Client: A helical phenylalanine stands out at this site on my target, a plant non-specific lipid-transfer protein.

Target sequence: MAREKSVMCMVMVLGVASIIRGTGAAEECSTVTALVAACSSFVNYGTPDPTPGAPCCVAMTTLSNIASSTEMRQAVCRCVMDLITTYNPNATAIATLPGFCGVSLGFTIDPNTDCE

Starting antibody Fv: VH: EVQLQESGPSLVKPSQTLSLTCSVTGDSITYGFWSWIRKFPGNKLEYMGYIGGDGSTYYHPSLKSRISITRDTSKNQYYLQLNSVTTEDTATYYCARDRLYYWGQGTSVTVSS VL: DIVLTQSPATLSVTPGDSVSLSCRASQSVNRLLHWYQQKSHESPRLLIKYASTLESGIPSRFSGSGSGTDFTLSINSVETEDFGMYFCQQDNYFPLTFGGGTKLEIK

Folding the sequences together gives this model.
Amino acid sequence: MAREKSVMCMVMVLGVASIIRGTGAAEECSTVTALVAACSSFVNYGTPDPTPGAPCCVAMTTLSNIASSTEMRQAVCRCVMDLITTYNPNATAIATLPGFCGVSLGFTIDPNTDCE
Amino acid sequence: EVQLQESGPSLVKPSQTLSLTCSVTGDSITYGFWSWIRKFPGNKLEYMGYIGGDGSTYYHPSLKSRISITRDTSKNQYYLQLNSVTTEDTATYYCARDRLYYWGQGTSVTVSS
Amino acid sequence: DIVLTQSPATLSVTPGDSVSLSCRASQSVNRLLHWYQQKSHESPRLLIKYASTLESGIPSRFSGSGSGTDFTLSINSVETEDFGMYFCQQDNYFPLTFGGGTKLEIK
């Protein structure tokens, strides 16, 4: 019983540590991509407009919390720019997404944004 | 229900700064995006820019050197400043929310000596 | 900037006629095109959003169609209250842009 509880706790801790360590090349952007994907209808098609409290804006709040330090904000910025290059989302939608949710990411979403 | 109301001077002299206020009731300016649009004599509409709920701004490239959009969230108001106006800035100015679904009543501004 | 070209510039009709107003975009705006009515001394009033979705409170005689670059606003059986200016507007690209308008007037 104690050994199985320790193994389950370690798995949960490792799961959390894996999310936190998602700052590597592929893992760095997987969390950002997953959070933006909660807004997939809006960012791909420009509709419906996100509202505070809906899943899209809950995800954007989480993303804003991740971007709380200068280093993390720059990492999130680079991932968002890579997402734009890779998927070519709707330009007005992705640019206005933080504003619709009332969250600040600390950078402007524009193809020419300098994340540094 | 959301309501937007423009206020400010109806007459401004050339080279001065045009300053307008949009007062918003029925919803908070801390989310969405909040725009300024103007309509020239002859019915041409021009999108001037926005301030977002996150405080970010966008300005039309042709106005970028002389426009500023700011806000006061405690008053639920946002503002337009347009520097160095000329008679060509004579227009009706509107504030509007989001994808321009909600418009204010408009305020007529004449730039004249 | 995306140029929206509306035609005709003026449309003179008798109440009861059915009309179609055209809006052409210089490049695809997908379905992110909206239609507004503006009467003298009033603010623009949203009629149609996303090319074809009728706004709540707008009479069913108004309809919209199209996608990409070619869009149409139709008014079935024009009423006297429908005379005024009609604008298309796109929000697929910044800056947001408006068409030059079509004036609907009584013949």

Consultant: That is target F100, in a site built from helices and loops. Numbering is sequential along each chain, not by an antibody scheme. Every structure and outcome here is computed, and none is measured.

Client: Does the heavy-chain Y101->W + light-chain L32->F + light-chain F94->E variant gain or lose affinity?

Consultant: It loses much predicted affinity and has no reliable pose. Originally, heavy-chain Y101 grazes target D49, light-chain L32 meets target G46, and light-chain F94 covers target T92 and T96. Trading that last ring for a charge may be costly, but no mutation is isolated.

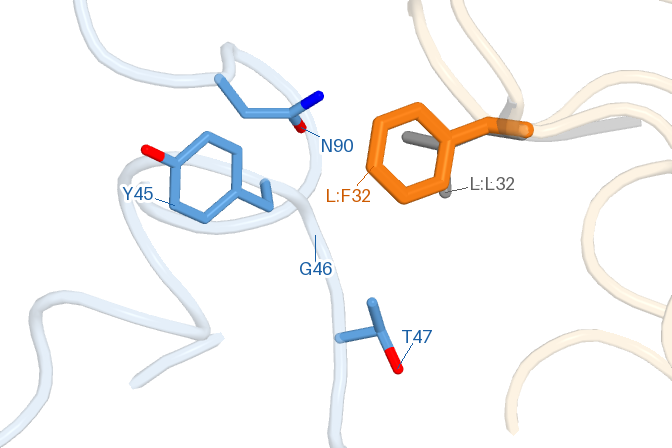
Light-chain L32->F, overlaid on the earlier pose near target Y45, G46 and T47, with the old side chain gray, the new orange and the target blue. In every panel, a dashed line is a polar contact in that particular model; the description keeps to bonds found in a majority of the models.

Client: What is expected of heavy-chain Y31->F + R99->H?

Consultant: Binding is likely far weaker than in the current lead, still the starting design. In CDR-H1, Y31 lies against target P52. In CDR-H3, R99 forms a salt bridge with target D49 and hydrogen-bonds to the target's G46 backbone. Mostly neutral histidine may replace these poorly, though the pose is too uncertain to tell.

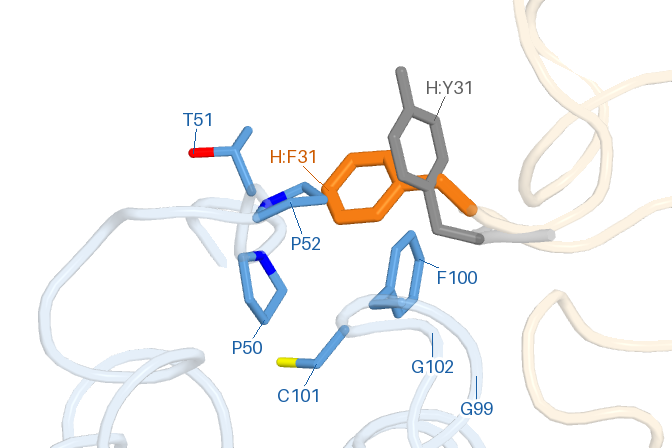
Heavy-chain Y31->F, overlaid on the earlier pose near target P52, C101 and G102.

Client: Does heavy-chain Y50->F + light-chain Y50->F + light-chain D91->S affect binding?

Consultant: It seems to: predicted binding weakens sharply, with no trustworthy pose. The heavy-chain tyrosine originally touches target T96 and the light-chain one target T47, while light-chain D91 makes a backbone hydrogen bond with target T92. Both rings survive and serine keeps a backbone, so those contacts don't explain the loss.

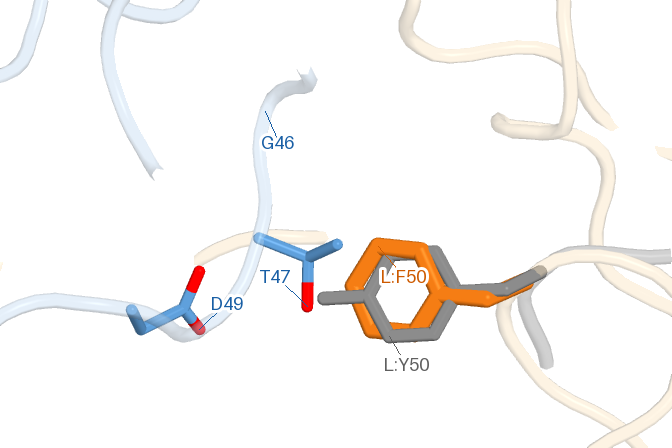
Light-chain Y50->F near target G46, T47 and D49.

Client: Does heavy-chain D98->G + light-chain L32->I gain or lose affinity?

Consultant: It loses predicted affinity. Glycine removes a negative charge near target D49, but also the contact with target F100. Light-chain residue 32 moves from target G46 to Y45, and heavy-chain D54 leaves target S104. New hydrogen bonds, from heavy-chain R99 to target T92 and light-chain Y50 to the target's G46 backbone, apparently don't compensate.

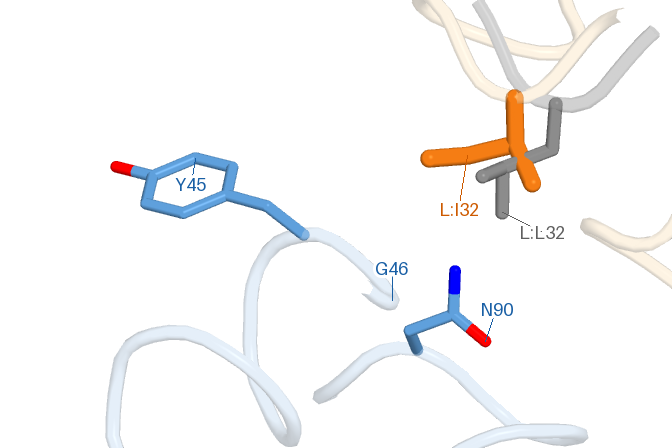
Light-chain L32->I near target Y45, G46 and N90.

Client: How should heavy-chain G32->A + light-chain L32->R compare with the current lead?

Consultant: It is likely much impaired, and its placement is unresolved. Heavy-chain G32 originally hydrogen-bonds to target G99, backbone to backbone, an approach a methyl group might crowd. Arginine also brings a long, charged side chain to the light-chain position beside target G46.

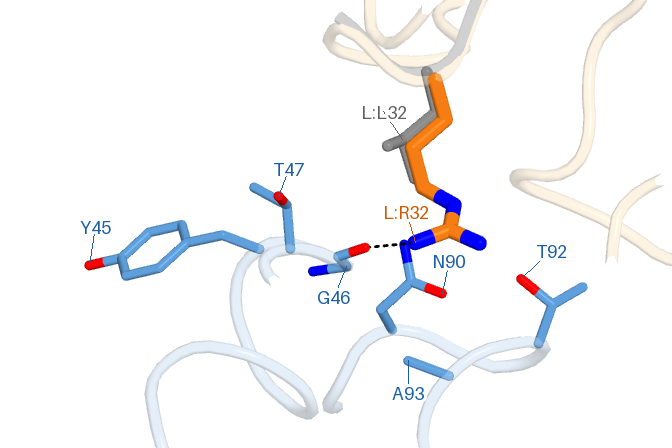
Light-chain L32->R near target Y45, G46, N90 and T92.

Client: Is binding affected by heavy-chain Y31->V + Y50->T + R99->S?

Consultant: Apparently so: modelled binding drops steeply, and no dependable pose emerges. The side chains that reach target P52, T96 and D49 all shrink, plausibly removing both aromatic packing and the salt bridge.

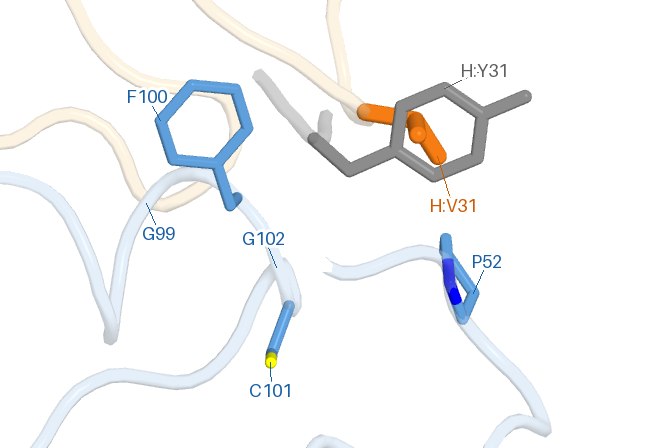
Heavy-chain Y31->V, overlaid on the earlier pose near target P52, G99 and F100.

Client: Does affinity rise or fall with heavy-chain D98->L + light-chain L32->K?

Consultant: Predicted affinity falls a long way. Leucine might seem a better neighbor than aspartate for target F100 and D49, while lysine puts a charge beside target G46. Without a credible pose, neither effect can be judged.

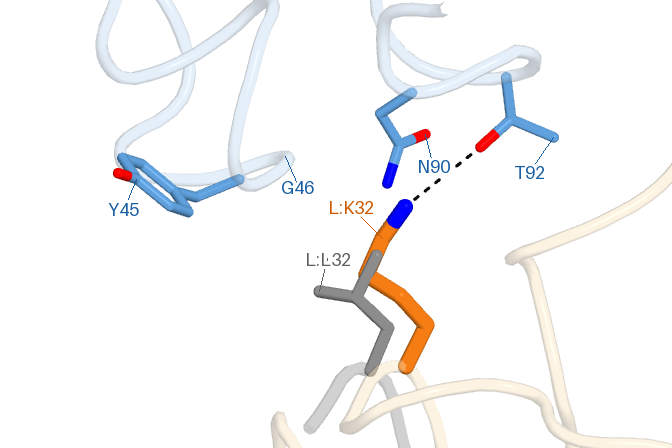
Light-chain L32->K near target Y45, G46 and N90.

Client: What is the expected outcome of heavy-chain Y31->F + heavy-chain R99->H + light-chain L32->N?

Consultant: Binding is likely much improved, and this becomes the current lead. Heavy-chain F31 keeps target P52 and adds C101 and G102. Heavy-chain H99 trades the salt bridge and G46 bond for a hydrogen bond to target D49 and ring contact with F100. Light-chain N32, replacing leucine's contact with target G46, hydrogen-bonds to the Y45 backbone. Light-chain Y50 now bonds to the target's G46 backbone.

The same heavy-chain pair fared badly alone, so asparagine makes the difference in this background. A small, neutral amide may suit the target's exposed backbone.

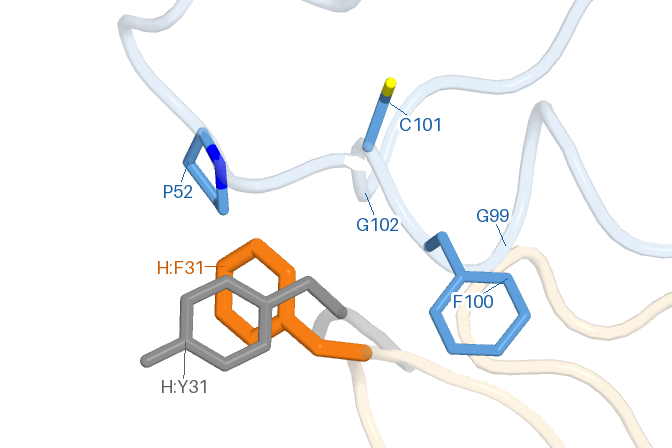
Heavy-chain Y31->F near target P52, C101 and G102.

Client: Does light-chain D91->E + Y93->F change binding?

Consultant: It seems to: predicted binding improves, and both mutations join the current lead. In CDR-L3, E91 keeps the backbone hydrogen bond with target T92, and F93 brushes target A91 as well as T92. Heavy-chain H99 gains packing with target D49, and light-chain F94 with target T96, perhaps reflecting a snugger fit. Light-chain N32 loses its hydrogen bond, so that bond appears dispensable.

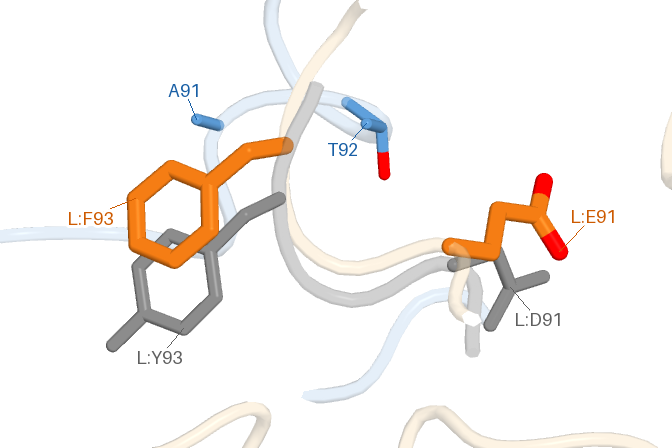
Light-chain D91->E + Y93->F near target A91 and T92.

Client: Does heavy-chain F31->V + G53->Y + D98->I gain or lose affinity?

Consultant: It loses a great deal of predicted affinity, and the pose shifts. V31 holds none of the ring's contacts, and I98 leaves target F100 for T92. Y53 lies against target G99 and bonds to its backbone, but heavy-chain G32 loses its own bond there. Heavy-chain F33 and Y50 release target F100 and T96, respectively. New light-chain contacts with target N44, Y45 and N90 seem a poor exchange.

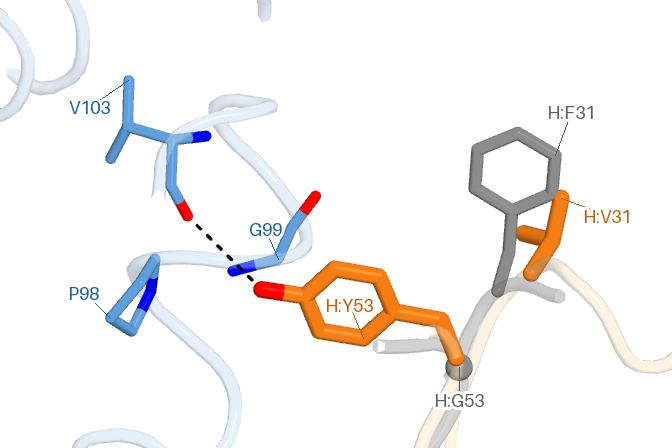
Heavy-chain F31->V + G53->Y near target P98, G99 and V103, with the old binder overlaid on the new pose.

Client: How is heavy-chain Y50->S + light-chain N92->W expected to fare?

Consultant: Its binding is likely far below the current lead's. Light-chain W92 turns a glancing contact into packing with target N90 and a backbone hydrogen bond with A91. However, heavy-chain S50 no longer reaches target T96, the pose shifts, and heavy-chain F33 loses target F100. Central packing may matter more than additions at the edge.

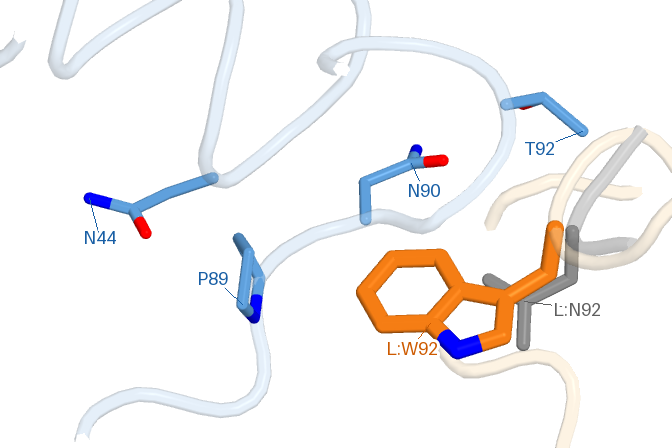
Light-chain N92->W near target N44, P89, N90 and T92.

Client: Does heavy-chain F31->W + heavy-chain D54->N + light-chain F94->W affect binding?

Consultant: It appears to: computed binding weakens greatly. Heavy-chain W31 keeps its predecessor's partners. Heavy-chain N54 keeps target G99 but exchanges P98 and S104 for V103, bonding to its backbone. Light-chain W94 retains target T92, A95 and T96 and adds a hydrogen bond to the A91 backbone. Heavy-chain Y58 even reaches target D110. These richer contacts don't explain the decline.

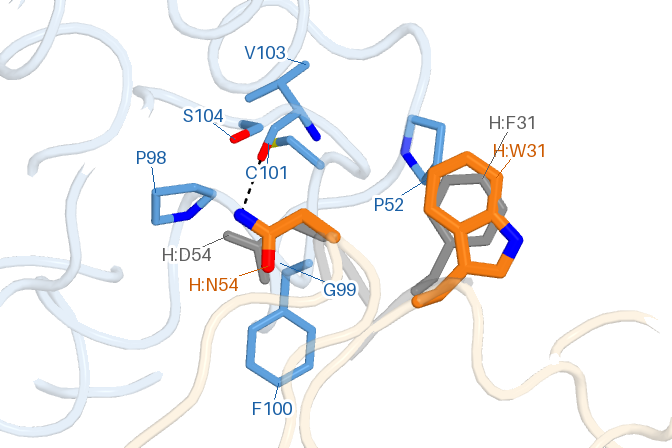
Heavy-chain F31->W + D54->N near target P52, G99, V103 and S104.

Client: Is affinity gained or lost with light-chain N92->I + F93->I?

Consultant: Much predicted affinity is lost, and the antibody adopts a different pose. The original residues only skim the target around A91 and T92, and neither isoleucine makes lasting contact. Two beta-branched residues might reshape CDR-L3 between its contacting positions, 91 and 94.

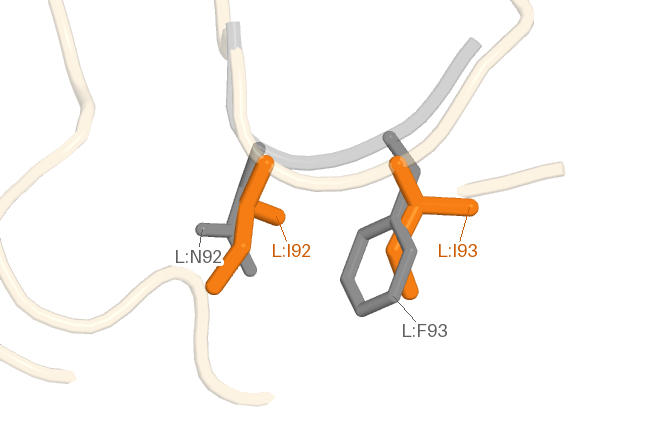
Light-chain N92->I + F93->I, with the old binder overlaid on the new pose and no target residue close enough to draw.

Client: What should I expect from heavy-chain T30->Q + D98->F?

Consultant: Binding is likely much poorer than the current lead's. F98 keeps target F100 and removes the like charge beside D49, while Q30 loses threonine's faint touch on target G99 and G102. Heavy-chain F31 also loses target P52, C101 and G102. That probably outweighs new contacts from heavy-chain F33 to target G99 and light-chain N92 to target A91.

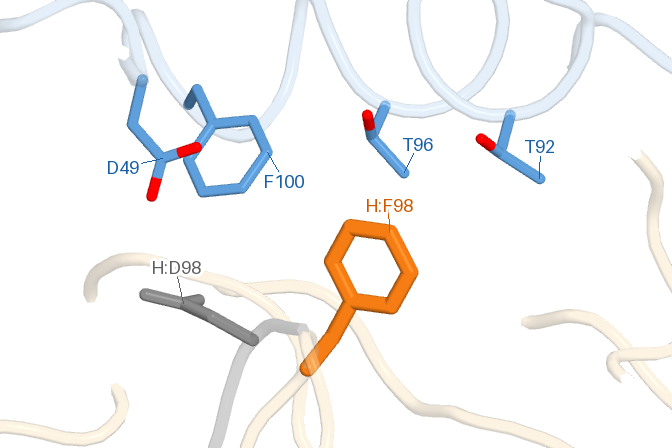
Heavy-chain D98->F near target D49, T96 and F100.

Client: Does heavy-chain H99->Y + light-chain N92->L + light-chain F93->A influence binding?

Consultant: It seems to: predicted binding deteriorates severely, leaving no convincing pose. Tyrosine may be too large for histidine's place between target D49 and F100, though the light-chain mutations beside target A91 and T92 could equally be responsible.

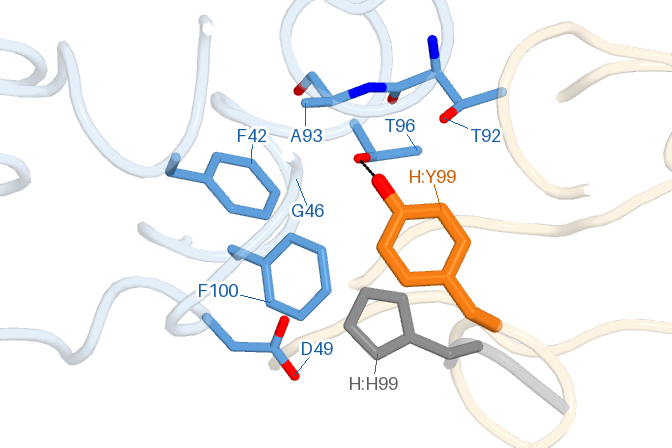
Heavy-chain H99->Y near target F42, D49 and F100.

Client: Which design is best overall?

Consultant: The one carrying heavy-chain Y31->F + R99->H and light-chain L32->N + D91->E + Y93->F. It has a confidently modelled interface and far better predicted binding than the start.

Final sequence: VH: EVQLQESGPSLVKPSQTLSLTCSVTGDSITFGFWSWIRKFPGNKLEYMGYIGGDGSTYYHPSLKSRISITRDTSKNQYYLQLNSVTTEDTATYYCARDHLYYWGQGTSVTVSS VL: DIVLTQSPATLSVTPGDSVSLSCRASQSVNRNLHWYQQKSHESPRLLIKYASTLESGIPSRFSGSGSGTDFTLSINSVETEDFGMYFCQQENFFPLTFGGGTKLEIK

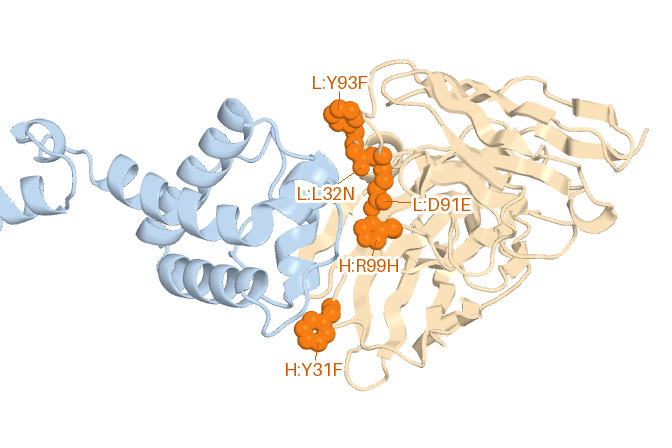
The whole final complex, with the target pale blue, the binder pale orange and side chains that differ from the start as orange spheres.

Client: What does this target want from a binder?

Consultant: The predictions favor rings along its T92 to F100 stretch: heavy-chain F33 against target T96 and F100, heavy-chain Y50 against T96, and light-chain F94 against T92, A95 and T96. They favor heavy-chain F31 at target P52, C101 and G102, and heavy-chain H99 between target D49 and F100, together with a small, neutral amide at light-chain 32.

Backbone hydrogen bonds complete the interface: heavy-chain G32 with target G99, light-chain Y50 with G46, and light-chain E91 with T92. Heavy-chain D54 rests beside target P98, G99 and S104. Heavy-chain D98 stays despite the nearby like charge, since no variant replacing it improves.

The predictions discourage shrinking the heavy-chain rings at 31 and 50, adding tryptophans, putting a positive charge at light-chain 32, and placing aliphatic residues at light-chain 92 and 93. Those mutations all come in groups, so the cautions apply most firmly to the combinations.